Q: The target is an SseB family protein from Absicoccus, possibly a single domain of it: MLRAVWLFFTRRVMSLTNQIQSYMQEPTKTKLADTLILLCQNSLWMPMTILPKSGIKKVPDELIKGDRSYIPLFTDRKEIKDAYYNEFFWVRVSLPDLVDQYDAFVIDPFTTNFVIEKDLIEVIRQSRKEE

The starting design is an 85-residue minibinder: MKKKRPLSEVELQWRTLMGAANNPDREEEFEEKARQNPELARQKRKTGDAEEAVIGYFKELFRRNPQAARELFDGDEAEIEEFLR

In silico complex, binder last:
Amino acid sequence: MLRAVWLFFTRRVMSLTNQIQSYMQEPTKTKLADTLILLCQNSLWMPMTILPKSGIKKVPDELIKGDRSYIPLFTDRKEIKDAYYNEFFWVRVSLPDLVDQYDAFVIDPFTTNFVIEKDLIEVIRQSRKEE
Amino acid sequence: MKKKRPLSEVELQWRTLMGAANNPDREEEFEEKARQNPELARQKRKTGDAEEAVIGYFKELFRRNPQAARELFDGDEAEIEEFLR
Repeated sequence: MLRAVWLFFTRRVMSLTNQIQSYMQEPTKTKLADTLILLCQNSLWMPMTILPKSGIKKVPDELIKGDRSYIPLFTDRKEIKDAYYNEFFWVRVSLPDLVDQYDAFVIDPFTTNFVIEKDLIEVIRQSRKEE
Repeated sequence: MKKKRPLSEVELQWRTLMGAANNPDREEEFEEKARQNPELARQKRKTGDAEEAVIGYFKELFRRNPQAARELFDGDEAEIEEFLR
């Protein structure tokens, strides 16, 4: 006998990418909270390059919108254009580990383009302390 | 979202080679690039390390083409001198 709760729960579980898309299409406080929880529980792809300056330094890429720069993070290889993928080497990262060093991110910038800065960064910092 | 600025051909070449050198999933790509590029292959044999081979390759490129170095370093002559040291 199948348990209805398990079938319902399994059917309703969305991938991280789909959760972000759902939030961006119809923003609510509940979806935002669920999206941040899921983002912090999953590893993300971060593009890295090597600067020849200052002793061959490994740094993340940065993307620009207006006068602001953001570290791009990707939920899935499918979200990364092939030309962009080949430009960098890649590391798996956890967003909670990054929020002390960086204060502006963009998730899946070529598709959903979900920006995380200021208040959302602080929410992530505070949730980390309670664990 | 956009790149900070358009990449020069030298910057793209640097990033692409460093990407292949530092990504375990692209080791075969790096070896193919070295097979097709005698100076890169020479540097790989000399150093035994893909990242060091890319560094050595660009040192030779910049010795023969100083303008390429200025493009990669945005004209920062002190950083160019340090890189070539």

Where do they meet?

A: Every structure and outcome here is a computational prediction, and none comes from an assay. The binder's N-terminal loop lies along target strand residues L63 to K65. Its first helix and the following loop reach target I50, D61 and N86 to F89, while its later helices cover the target loop from P52 to I56.

Q: What do R15V in binder helix 1 and F83P in helix 6 do?

A: The design ranks far lower. Binder R15 forms salt bridges with target D61 and E87, and binder F83 rests against target P52 and I56. The variant cannot be placed reliably, so its contacts are unknown. Lost charge pairing or a proline-distorted helix could be responsible.

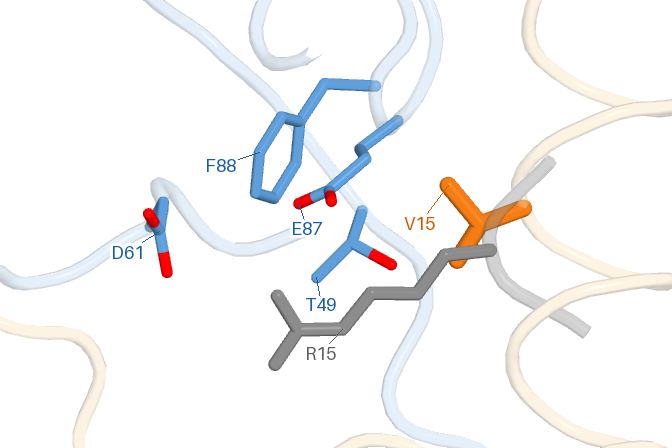
R15V near target T49, D61, E87 and F88, with the old side chain gray, the new one orange and target residues blue. Dashes in these pictures mark polar contacts in a single prediction; a bond that most other predictions lack is treated as absent in the text.

Q: How about K4Y and R26L, both in binder loops?

A: Predicted binding is reduced. Binder position 4 trades a salt bridge with target E62 for packing against target L63 and Y84. Leucine at 26 still touches target N86 but cannot make arginine's hydrogen bonds to the backbone of N86 and F88. Either polar loss may matter.

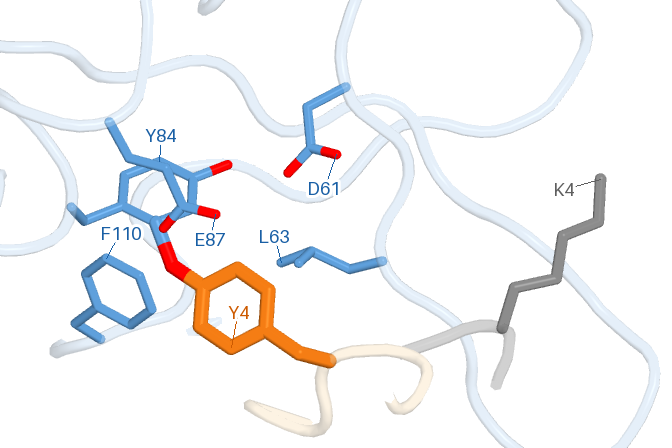
K4Y, with the old binder laid onto the new pose, near target D61, L63, Y84 and E87.

Q: And M18A in helix 1 with E79D in helix 6?

A: The modelled interaction gets weaker. Alanine keeps methionine's contact with target I50. Binder E79 lies against target K53 and hydrogen-bonds to the S54 backbone, whereas aspartate only grazes K53, perhaps because it is too short.

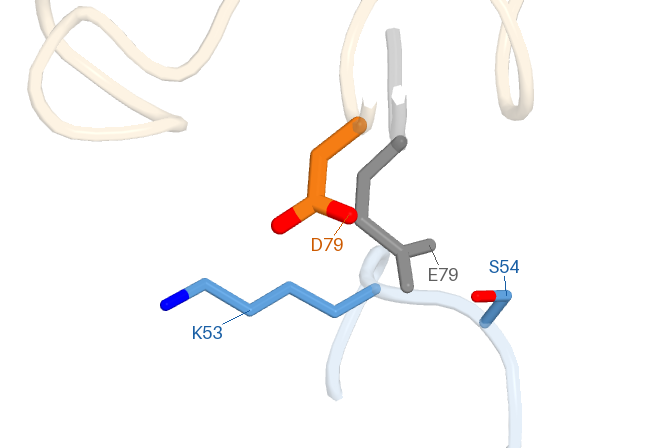
E79D beside target K53 and S54.

Q: What happens with K4E and L7W in the N-terminal loop?

A: This variant is predicted to bind far more weakly. The tryptophan gains a hydrogen bond to target E87, but binder R15 loses its salt bridge there. Position 4 also loses its bridge to target E62, which a glutamate would tend to repel.

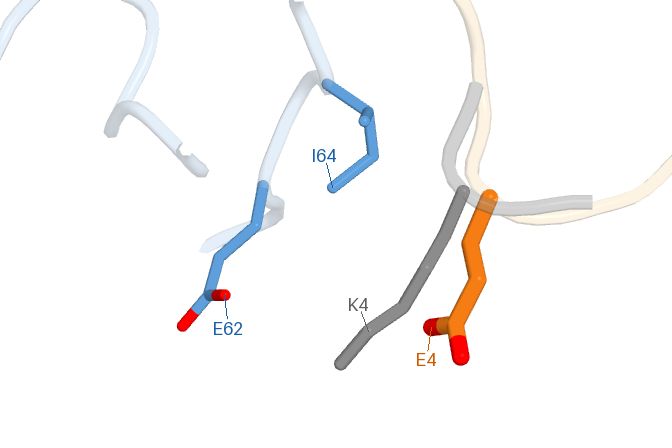
K4E beside target E62 and I64.

Q: Suppose K4E comes with L12A, in helix 1?

A: It ranks far below the incumbent, which is still the starting design. No dependable pose emerges. Binder L12 only brushes target E87 beforehand, so suspicion falls on the charge reversal shared by both rounds, though neither isolates it.

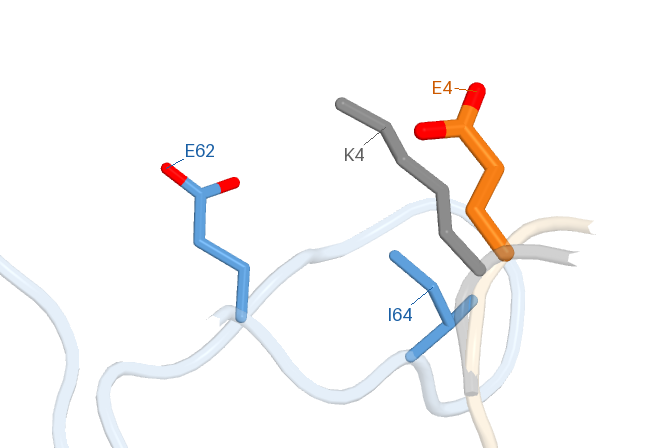
K4E with target E62 and I64 drawn.

Q: What about M1I at the N-terminus, with L12V?

A: Predicted binding is greatly reduced. Binder M1 nestles among target L63, K65, Y70, V106 and P109. Isoleucine misses P109, and valine at 12 makes no lasting contact. A long, flexible side chain may fit this largely hydrophobic patch better than a branched one.

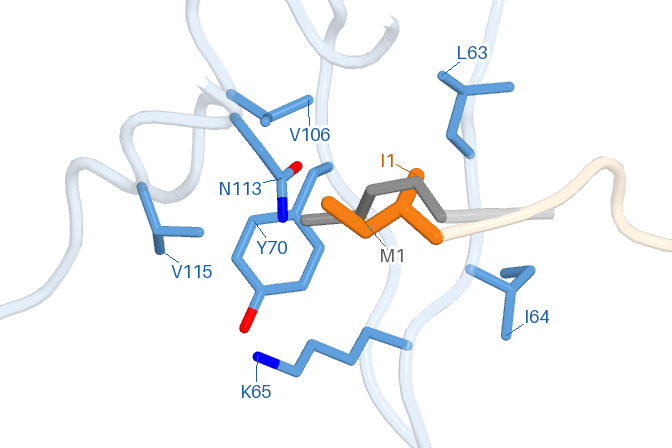
M1I among target L63, K65, Y70 and V106.

Q: How do R26Y and E79V fare?

A: The modelled interaction gets much weaker, and the pose is too uncertain to read. Both original side chains hydrogen-bond to the target backbone. Valine's side chain cannot, and tyrosine may be a poor geometric substitute for arginine.

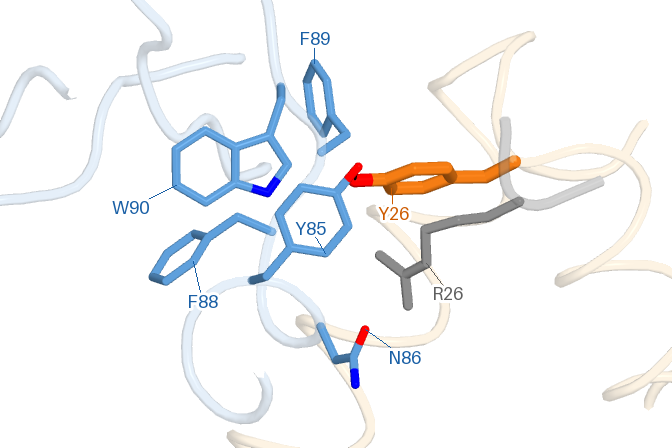
R26Y near target Y85, N86, F88 and F89.

Q: And M1V with W14Y, in helix 1?

A: The pair ranks far lower. Tyrosine preserves tryptophan's hydrogen bond to the target I50 backbone and its packing against P52. Valine at position 1 loses target Y70 and V106, again suggesting that a branched residue underfills the patch, although the smaller ring at 14 could contribute.

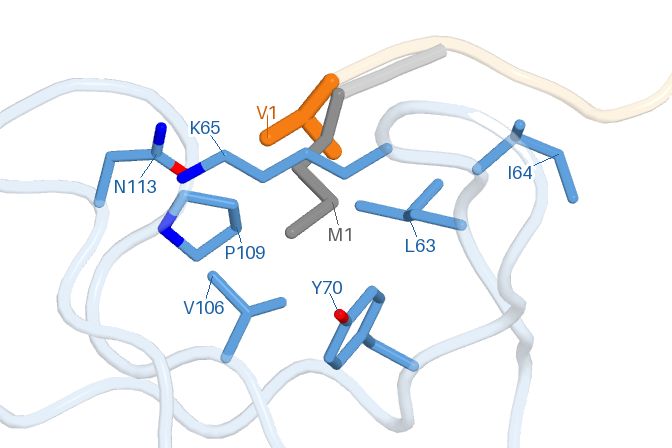
M1V among target L63, K65, Y70, V106 and P109.

Q: What comes of Q13E and T16I, both in helix 1?

A: Predicted binding is improved, and this becomes the incumbent. Neither residue at 13 holds a target contact, and isoleucine at 16, like threonine, only skims target N86 and E87. Binder L12 now settles against target E87, but the contacts do not clearly explain the gain.

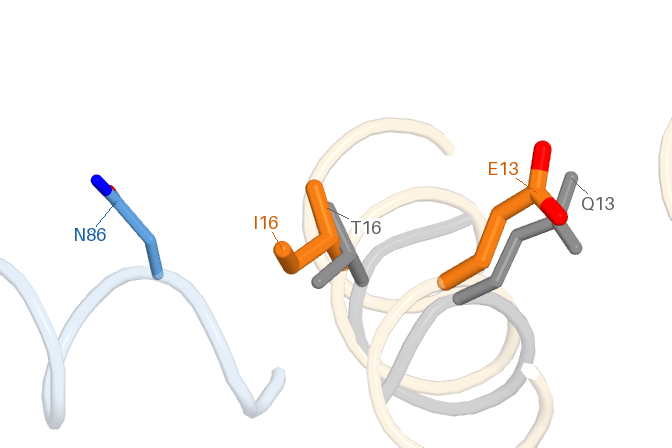
T16I and Q13E with target N86.

Q: On that background, what do the loop substitutions K3V and K4L do?

A: The design is predicted to bind much more weakly. Binder K3 and K4 pair with target E87 and E62, respectively, while their replacements merely graze target I64. Binder K2 also loses its backbone hydrogen bond with that isoleucine, so the charges may help hold the loop against the strand.

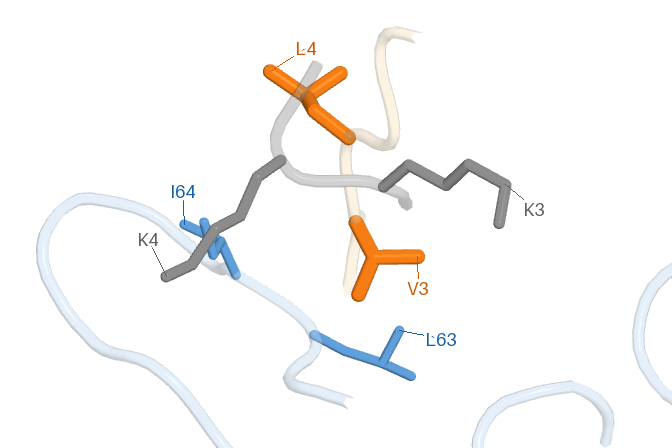
K3V and K4L, with the old binder laid onto the new pose, beside target L63 and I64.

Q: What about K3R, with F73L in helix 5?

A: The modelled interaction gets stronger, and both substitutions are carried forward. Arginine keeps the salt bridge to target E87. Leucine touches target P52 and K53, where the previous incumbent's phenylalanine touches only P52, and binder R15 regains a bridge to target D61. Retained charge and adjusted packing may both help, but their shares cannot be separated.

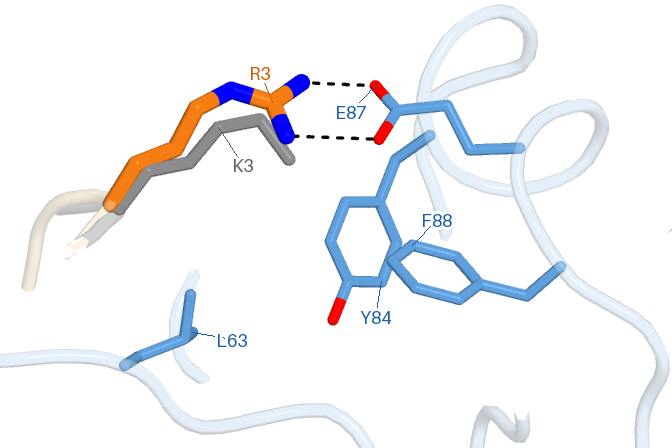
K3R near target L63, Y84, E87 and F88.

Q: And E60D in helix 4 with E82K in helix 6?

A: Predicted binding is essentially unchanged, so the incumbent stays. Neither binder position engages the target consistently before or after, which may be why even a charge reversal is tolerated.

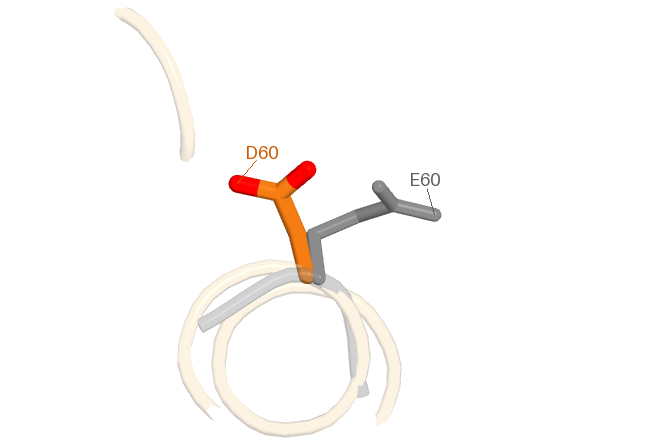
E60D, with no target residue close enough to draw.

Q: How do the loop substitutions N23S and N65D fare?

A: The design is predicted to bind more tightly and becomes the incumbent. Binder N23 lightly touches target Y85, F89 and W90, and serine is similarly peripheral, beside F88 and F89. Binder position 65 has no stable contact either way. The contacts leave this improvement unexplained.

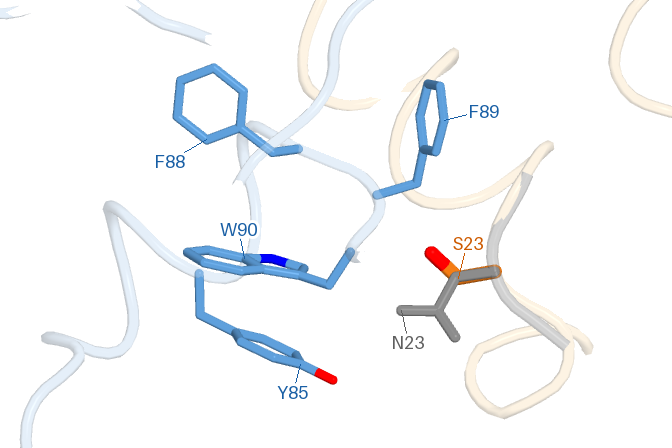
N23S near target Y85, F88, F89 and W90.

Q: What follows from G19R in helix 1, with E79F?

A: The variant ranks far lower. Where glycine hardly meets the target, arginine presses against target Y85, N86, F88 and F89 and hydrogen-bonds to their segment's backbone. However, binder R26 loses target N86, and binder R15 loses its bridge to target D61. Phenylalanine at 79 keeps target K53 but drops the S54 hydrogen bond. The new contacts seem to come at the expense of more useful ones.

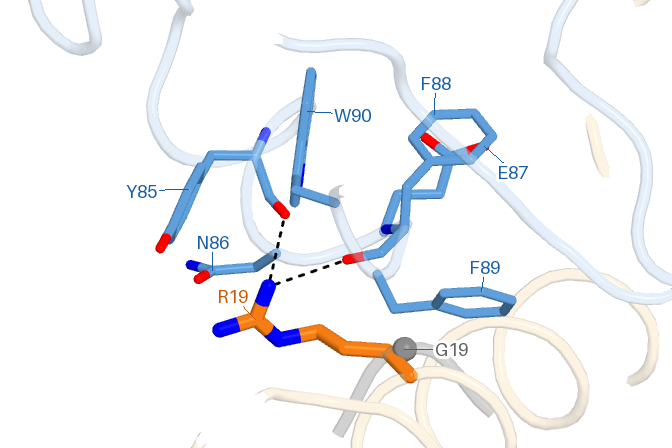
G19R among target Y85, N86, F88 and F89.

Q: What about R15K with R26Q?

A: Predicted binding is sharply reduced. Lysine retains the salt bridge to target E87 but not D61, and glutamine loses the hydrogen bonds to the target backbone at N86 and F88. Arginine's reach and multiple donors probably let it serve two partners at each site.

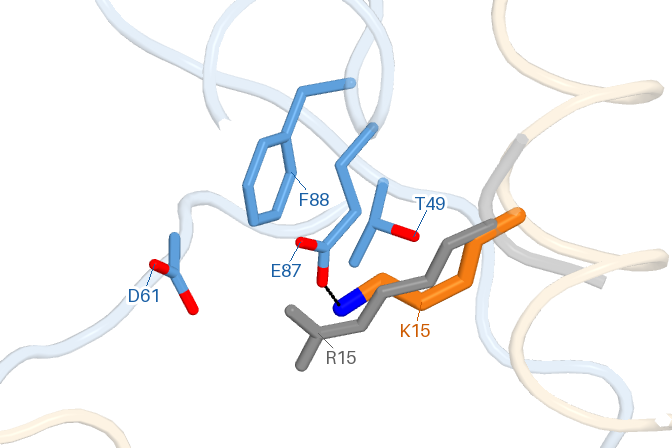
R15K near target T49, D61, E87 and F88.

Q: And M1V with G19D?

A: The modelled interaction becomes far weaker. Valine again gives up target Y70 and V106. Aspartate adds a hydrogen bond to target T49 and lies against E87 to F89, but binder W14 loses its packing against target I50, and binder R15 its bridge to target D61. A new acid may crowd or repel this acidic region, though M1V could account for the drop.

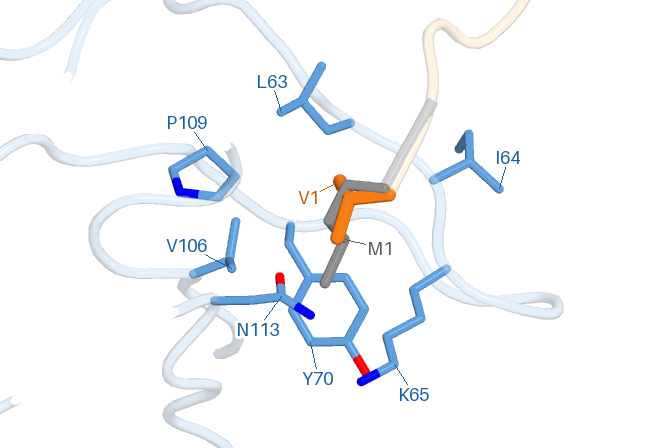
M1V near target L63, K65, Y70, V106 and P109.

Q: Which design ranks highest overall?

A: The one carrying K3R, Q13E, T16I, N23S, N65D and F73L. It ranks far above the start and has a confidently predicted interface: MKRKRPLSEVELEWRILMGAANSPDREEEFEEKARQNPELARQKRKTGDAEEAVIGYFKELFRRDPQAARELLDGDEAEIEEFLR

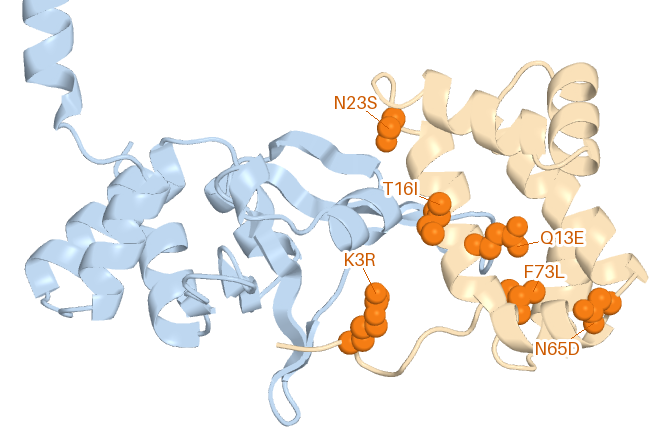
The final complex, with the target pale blue, the binder pale orange and side chains that differ from the start as orange spheres.

Q: What does this target want from a binder?

A: The predictions favor positive side chains facing its acids: binder R3 at target E87, binder K4 at target E62, and binder R15 spanning target D61 and E87. They also favor long polar side chains that reach the target backbone, with binder R26 serving N86 and F88, and binder E79 serving S54.

For packing, they favor methionine at binder position 1, against target Y70, V106 and P109, next to the backbone pairing of binder K2 with target I64. Binder W14, M18, I55, L72, L73 and F83 supply hydrophobic cover for target I50, P52 and I56.

Because substitutions come in pairs, individual preferences remain inferences. Still, the predictions argue against branched residues at binder position 1, losing the positive charge at 4, replacing arginine at 15 or 26, shortening or removing the acid at 79, large or charged residues at 19, and proline in helix 6. They favor keeping the polar anchors over adding contacts that displace them.